# Editing a minibinder against a FeoA-like protein

The starting design is a 68-residue minibinder that rests a helix and a small sheet against its target, a ferrous iron transporter FeoA-like domain-containing protein from Methanocorpusculum. Every structure and binding effect described here is computed rather than measured.

Target sequence: MQNASVRLCDIPAGRSASVLGFIDGTNFGFRSRLLELGLTRGCRVRVTGCAPLGDPMMISVRGCQLAIRKDDAADICVAAV

Starting design: SRRSASFEEAAAALMRNPDPRLVRQLRRAHRRARRSGAEPVEVELVDRRGRRVTAIVDRDRFVLARRQ

The two are predicted to dock like this:
């Protein structure tokens, strides 16, 4: 319960996390599109890899694979699982 | 200053051997998003294997998504 919330960009490849939400200030339209892809509270995501230079990262959510920049993943709060 | 991934890097992360035309389409979508303001531009692209890739692009951000 007291596991500190972290950001999606902090989850290592090969690990999963549960989405808690977005930070304040995230662009509404962009956030809405990510929510439609399944980045909703309680949804499980798995970090499947990271590009050789460390960015972007790849995640799997609800049958989709996403390439997302770490700066954008930093806007997503998660609980490590 | 912080380094951010390029369109080439994002395409390569999601696809093996991405079509250069896909990268050009992503850049075009980004230019459109910068002109249109706050709303993201969403475009459907097709990779070399014929699979659909969705690009969600706004002024400073982008995400590529591929159904598995």
């Amino acid at each position: 319960m007291q596991n500190a919330s972290v950001r999606l960009c902090d989850i290592p490849a090969g690990r999963s996390a549960s989405v808690l939400g977005f930070i304040d200030g995230t662009n509404f339209g962009f956030r809405s599109r990510l929510l439609e892809l399944g980045l909703t509270r309680g949804c499980r995501v798995r970090v499947t890899g990271c590009a050789p230079l460390g960015d972007p990262m790849m995640i799997s959510v609800r049958g989709c694979q996403l390439a997302i920049r770490k700066d954008d993943a930093a806007d997503i709060c998660v609980a490590a699982v | 200053s912080r380094r951010s991934a390029s369109f080439e890097e994002a395409a390569a992360a999601l696809m093996r051997n991405p079509d250069p035309r896909l990268v050009r389409q992503l850049r075009r979508a980004h230019r459109r998003a910068r002109r249109s303001g706050a709303e993201p531009v969403e475009v459907e692209l097709v990779d070399r294997r014929g699979r659909r890739v969705t690009a969600i692009v706004d002024r400073d951000r982008f995400v590529l998504a591929r159904r598995q």

The binder's third strand pairs with a target strand, with backbone hydrogen bonds running from binder L64, R66 and Q68 to target A67, Q65 and G63. Binder I56, V63 and A65 cover a hydrophobic patch formed by target F30, L34, L37, L66 and I68. Salt bridges join binder E42 to target R33 and binder R61 to target D72 and D75, while the binder's first helix lies across target P56 and M58.

Each mutant is built on and compared with the best design so far, called the template. Edits always refer to binder residues.

## 1. L14I + Q68N

The first mutant is L14I + Q68N. Predicted affinity for the target worsens sharply. In the template, helix residue L14 rests on target Q65, L66 and A67, and the terminal Q68 hydrogen-bonds to target G63 and Q65. The mutant has no reliable docked position. Isoleucine branches closer to the backbone and asparagine has less reach, so either could spoil the fit.

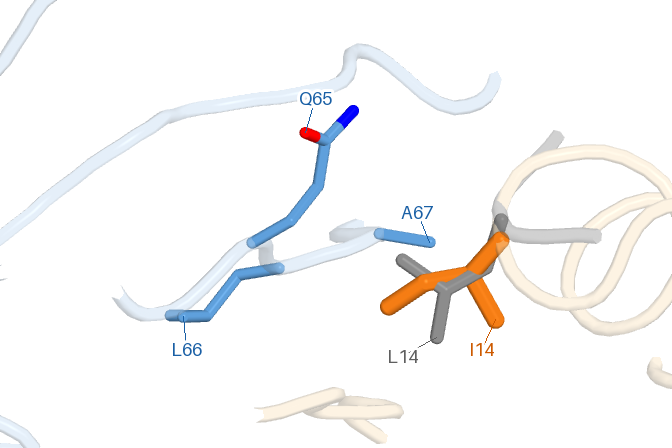
L14I beside target Q65, L66 and A67, with the old side chain gray, the new one orange and target residues blue. These views use one predicted model apiece and draw its polar contacts as dashes; the text follows the consensus of the predictions, so the two can differ.

## 2. I56L + Q68W

I56L + Q68W is predicted to be strongly unfavorable for binding. Binder I56, on the second strand, normally lies against target F30, R33 and L37. Leucine keeps the hydrophobicity but changes the shape, while tryptophan adds bulk at the binder's end. The complex becomes too uncertain to show which matters.

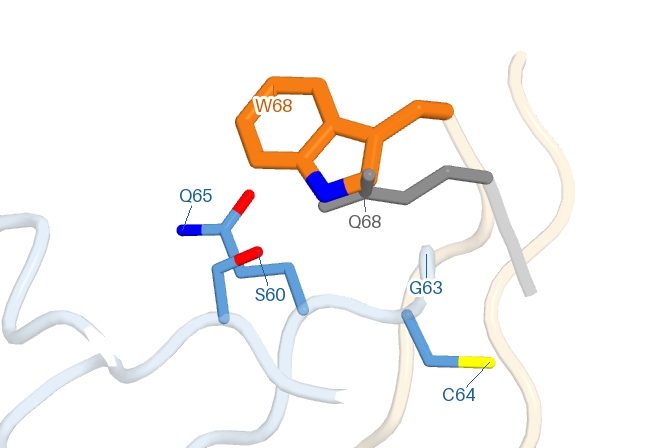
Q68W with target S60, G63, C64 and Q65.

## 3. A13F + P40S

The A13F + P40S mutant's predicted affinity decreases greatly. In the template, helix residue A13 touches target M58 and loop residue P40 touches target G29. No dependable binding mode emerges afterward. The aromatic ring may be too large, or the loop may need proline's rigidity.

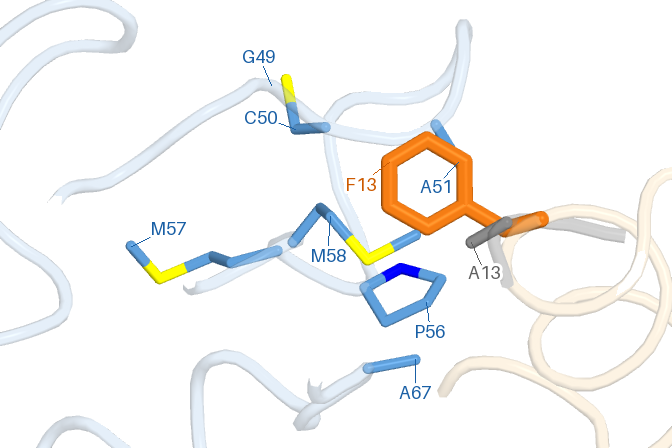
A13F among target residues including C50, P56, M58 and A67.

## 4. S4N + R61F

Next is S4N + R61F. Modelled affinity worsens severely. Binder S4 originally hydrogen-bonds to target D71, and binder R61 lies on target F30 while pairing with D72 and D75. Phenylalanine cannot form those salt bridges, a plausible cost, although the mutant cannot be placed reliably and S4N may contribute.

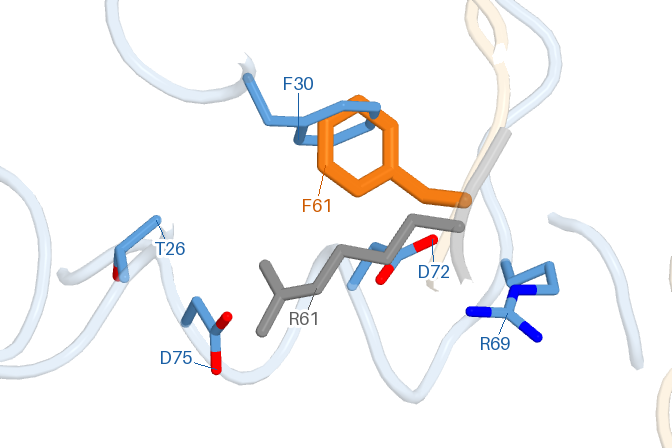
R61F laid onto the template's pose, near target F30, R69, D72 and D75.

## 5. E9A + F62Y

E9A + F62Y is computed to be unfavorable for binding. Binder position 9 only grazes the target loop around P56 before and after, and strand position 62 stays against target R69. Binder P40 gains contact with target R33, but the start of the binder helix loses its contact with target L53 and its hydrogen bonds to D55 and D71, which may explain the decline.

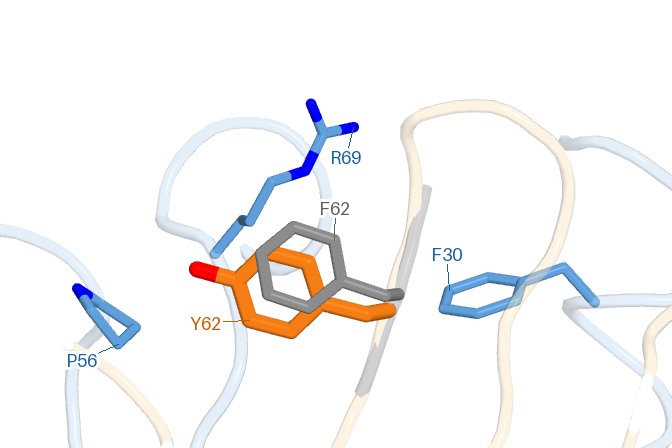
F62Y with target F30, P56 and R69.

## 6. L14Y + E39Q

The L14Y + E39Q mutant's expected affinity decreases. The tyrosine keeps target A67 but trades Q65 and L66 for M58, and binder loop position 39 gives up a faint touch on target G29. Binder A10 now meets target P56, but the salt bridge from binder R2 to target D71 disappears along with nearby packing. The larger ring may be shifting the helix.

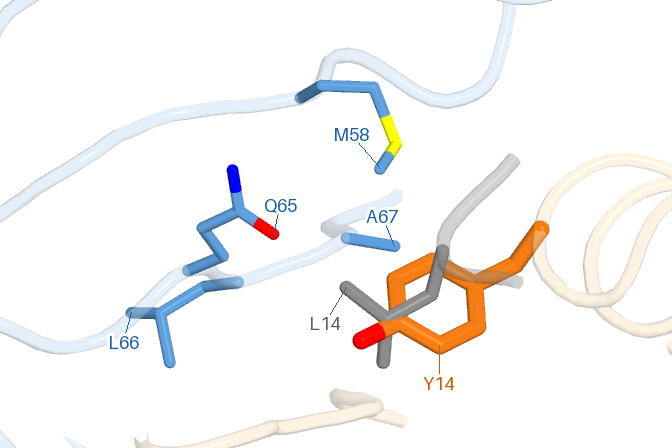
L14Y with target M58, Q65, L66 and A67.

## 7. R3I + Q68W

The edits here are R3I + Q68W. Predicted affinity worsens. Binder I3 leaves target L53, which the arginine touched. Binder W68 retains the backbone bond to target G63 but loses glutamine's hydrogen bond to target Q65. The binder helix also sheds polar links to target D55 and D71, so the cost could arise at either end of the chain.

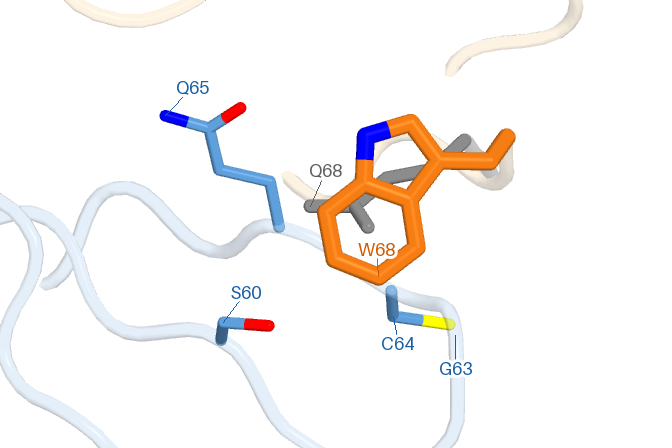
Q68W beside target S60, G63, C64 and Q65.

## 8. S6L + A13L

S6L + A13L is predicted to be favorable for binding. Where binder S6 had no lasting contact, L6 rests on target D55 and R69. Binder L13 reaches beyond alanine's partner, target M58, to C50, P56 and A67. Binder E9 and L14 also gain packing, while R2, R3 and S4 lose contacts.

The added nonpolar surface along the helix seems to outweigh the losses at its tip, though neither leucine is tested alone. This mutant becomes the template.

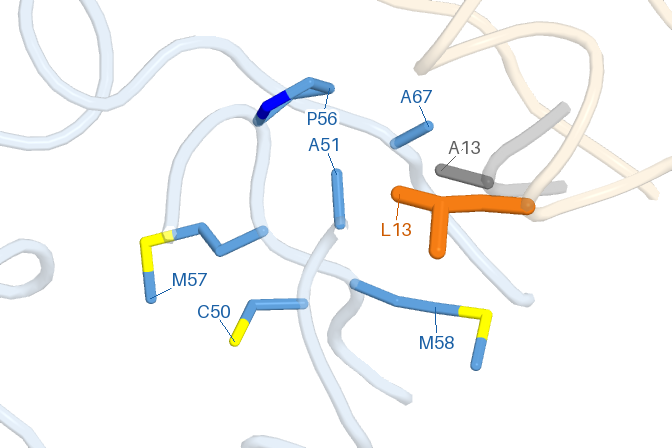
A13L with target C50, A51, P56, M57, M58 and A67.

## 9. V63A + Q68Y

The V63A + Q68Y mutant's computed affinity falls far below the new template's. Binder V63 sits on target F30, L34 and I68, and binder Q68 lies against target Q65. Alanine would probably leave a gap over the hydrophobic patch, but without a trustworthy complex its effect cannot be separated from the tyrosine's.

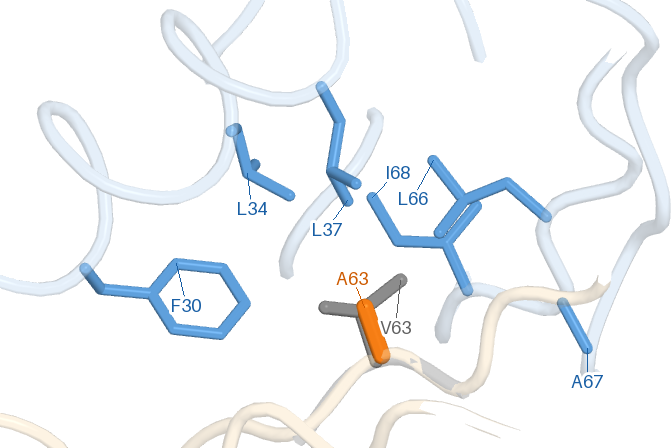
V63A with target F30, L34, L37, L66, A67 and I68.

## 10. E42K + V63E

Now consider E42K + V63E. Expected affinity worsens drastically, and no clear docking remains. Lysine puts a positive charge where binder E42 paired with target R33, and glutamate brings a negative one to the nonpolar patch beneath binder V63. Charge repulsion and the cost of burying a charge are both plausible causes.

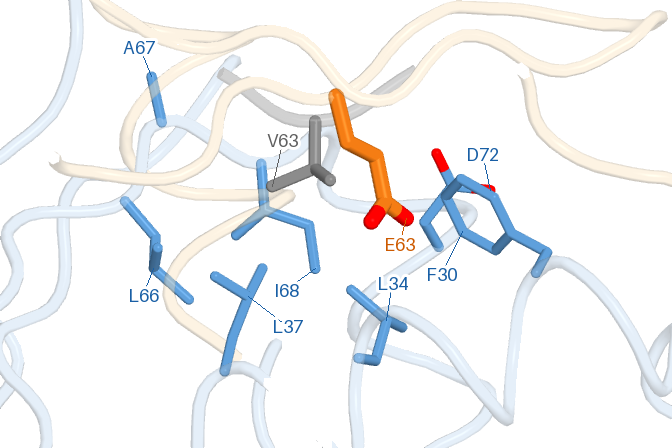
V63E laid onto the template's pose, near target F30, L34, L66 and I68.

## 11. A10Q + L13Q

A10Q + L13Q is modelled as highly unfavorable for binding. Binder A10 only brushes target P56 and A67, whereas binder L13 is seated against both, as well as target C50 and M58. The mutant's placement is uncertain, but polar amides probably suit this largely nonpolar surface poorly.

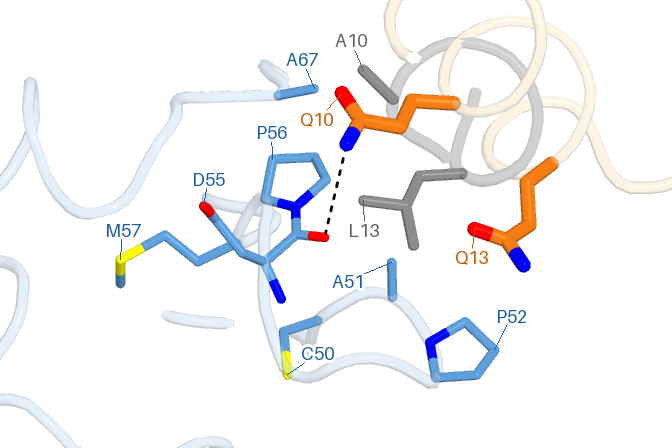
L13Q and A10Q near target C50, A51, P56 and A67.

## 12. E42K + R67L

The E42K + R67L mutant's predicted affinity decreases steeply. Binder K42 finds a salt bridge with target E36, but sits near the positive R33 that glutamate paired with. Binder L67 touches target C64 just as arginine did. Elsewhere, packing on target L66 grows, while binder P40 leaves target R33 and binder D58 loses a hydrogen bond to target N27. The new salt bridge apparently cannot offset the losses.

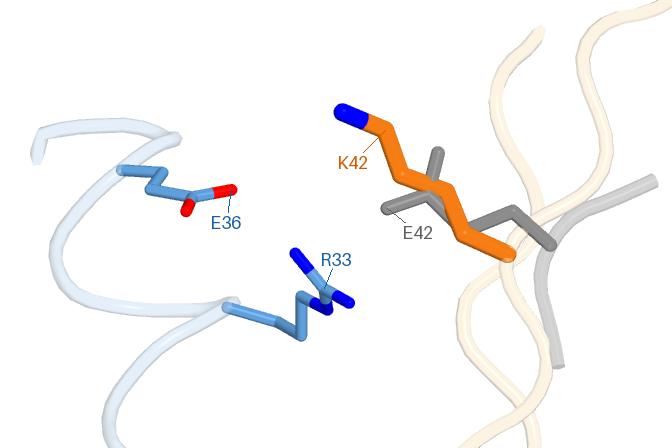
E42K with target R33 and E36.

## 13. L13I + R67Y

This mutant carries L13I + R67Y. Computed affinity worsens greatly. In the template, binder L13 nestles by target P56 and M58, and binder R67 touches target C64. The mutant has no convincing bound arrangement. Isoleucine has a different shape and favors helices less than leucine, but the tyrosine could equally be responsible.

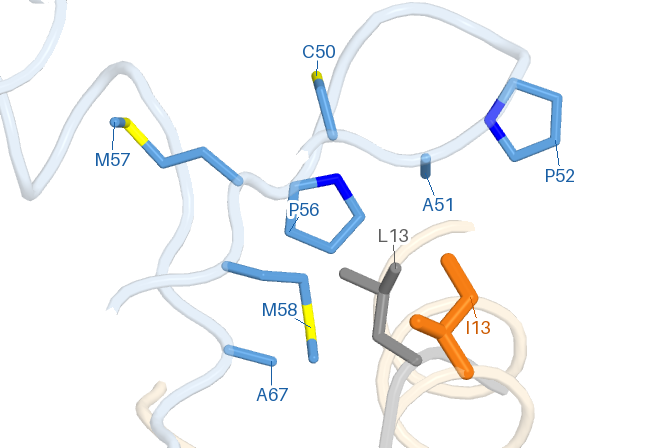
L13I near target C50, P56, M58 and A67.

## 14. L14A + E42Q

L14A + E42Q is expected to be very unfavorable for binding. Alanine shortens the side chain that covered target M58, Q65 and A67, and glutamine removes the charge that paired with target R33. Weakening separate parts of the interface together may be why the binder finds no definite position.

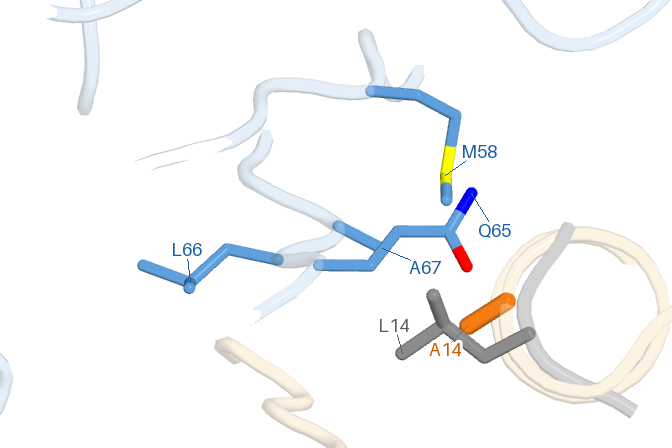
L14A with target M58, Q65, L66 and A67.

## 15. M15A + V41I

The M15A + V41I mutant's predicted affinity increases. Neither helix position 15 nor strand position 41 holds a contact with the target, before or after. Elsewhere, binder F62 gains a backbone hydrogen bond to target D72, binder L13 exchanges target A67 for M57, and binder L14 and P40 lose some packing. Binder R3 also approaches the like-charged target R69.

These mixed shifts do not explain the gain, which might come from packing within the binder. The mutant becomes the template, retaining S6L + A13L.

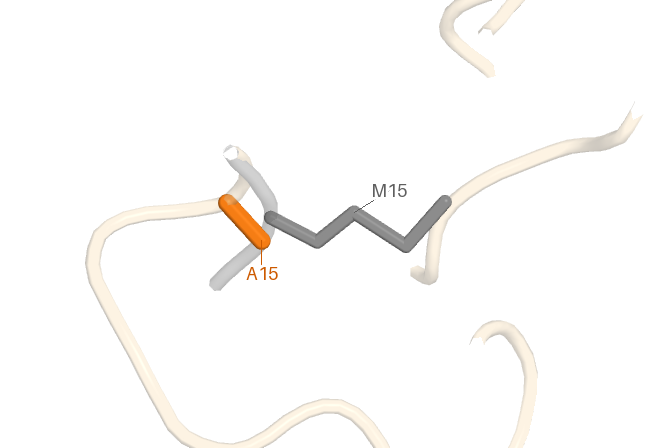
M15A, with no target residue close enough to be drawn.

## 16. R61W + F62Q

Next comes R61W + F62Q. Modelled affinity worsens sharply. In the template's third strand, R61 pairs with target D72 and D75, and F62 leans on target R69. The edits remove both the positive charge and the neighboring phenyl ring. Either loss could matter, and the resulting complex is too doubtful to inspect.

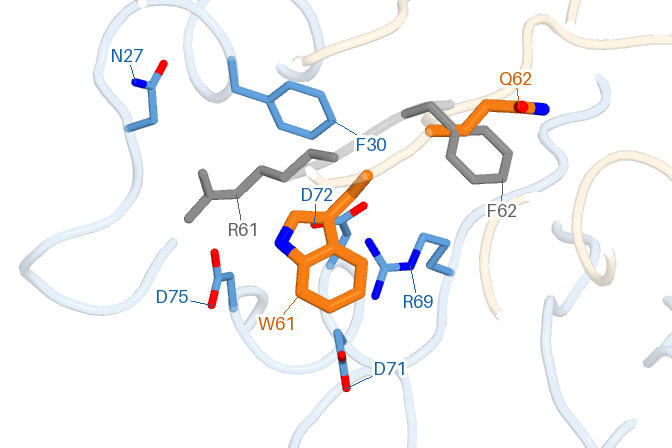
R61W and F62Q laid onto the template's pose, near target F30, R69, D72 and D75.

## 17. E42T + F62Y

E42T + F62Y is predicted to be strongly unfavorable for binding. Binder T42 hydrogen-bonds to target R33 in place of the salt bridge, and no longer puts a negative charge near target E36. Binder Y62 stays on target R69 but lacks the backbone bond to target D72, and some helix packing is lost. A neutral partner may be insufficient for target R33, although F62Y also appears in the unfavorable mutant 5.

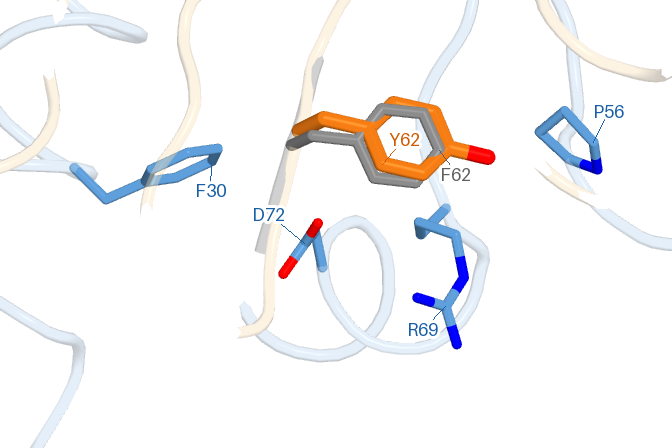
F62Y with target F30, P56, R69 and D72.

## 18. E9A + A38G

The E9A + A38G mutant's predicted affinity is roughly maintained. Binder position 9 keeps target P56 but lets go of A51, and loop position 38 loses a marginal contact with target N27. The backbone bond from binder F62 to target D72 also disappears, suggesting that it is not essential. The template is unchanged.

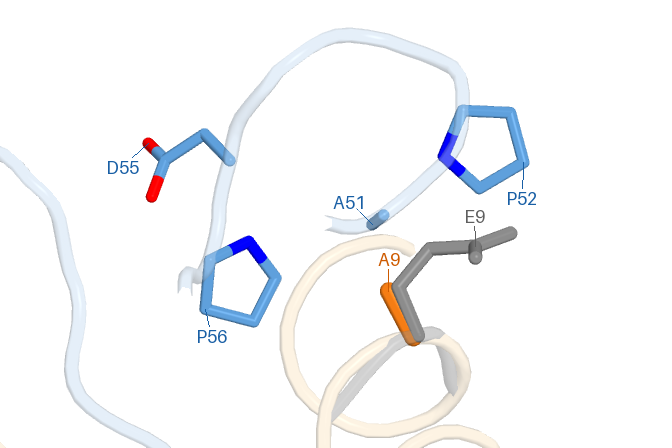
E9A with target A51, P52, D55 and P56.

## The resulting design

The best design is mutant 15, which carries S6L + A13L + M15A + V41I. It is predicted to bind far better than the starting design, and its interface is modelled with confidence.

Final sequence: SRRSALFEEAAALLARNPDPRLVRQLRRAHRRARRSGAEPIEVELVDRRGRRVTAIVDRDRFVLARRQ

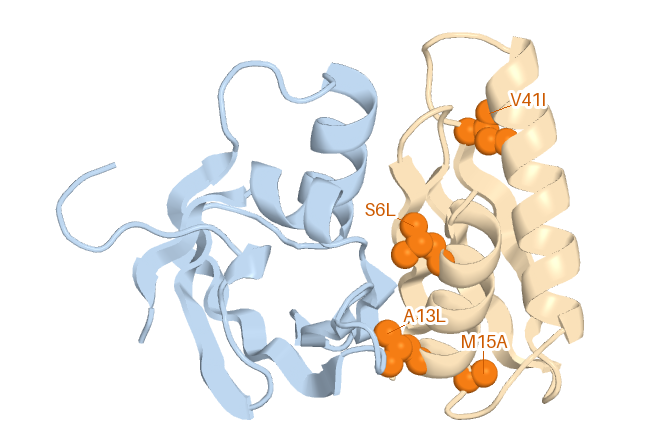
The final complex, with the target pale blue, the binder pale orange and the side chains changed by S6L + A13L + M15A + V41I as orange spheres.

## What this target wants from a binder

The predictions favor a strand that pairs its backbone with target G63, Q65 and A67, with aliphatic side chains like binder I56, V63 and A65 covering the patch around target F30, L34 and L37. They also favor complementary charges beside that patch: glutamate at binder position 42 for target R33, and arginine at 61 for target D72 and D75.

On the binder helix, the preferred combination has leucines at 6, 13 and 14, with position 13 facing the surface around target P56 and M58. Shape seems to count alongside hydrophobicity, since mutants with phenylalanine or isoleucine at 13, or isoleucine, tyrosine or alanine at 14, all have lower predicted affinity. Positions away from the interface can help too, as M15A + V41I suggests, while binder positions 9 and 38 tolerate smaller residues.

Because the edits come in pairs, these single-position preferences remain inferences. With that caution, the predictions argue against shrinking or charging binder V63, removing the charge at 42 or 61, placing polar amides at 10 and 13, or replacing binder F62 or Q68 with the residues tried here.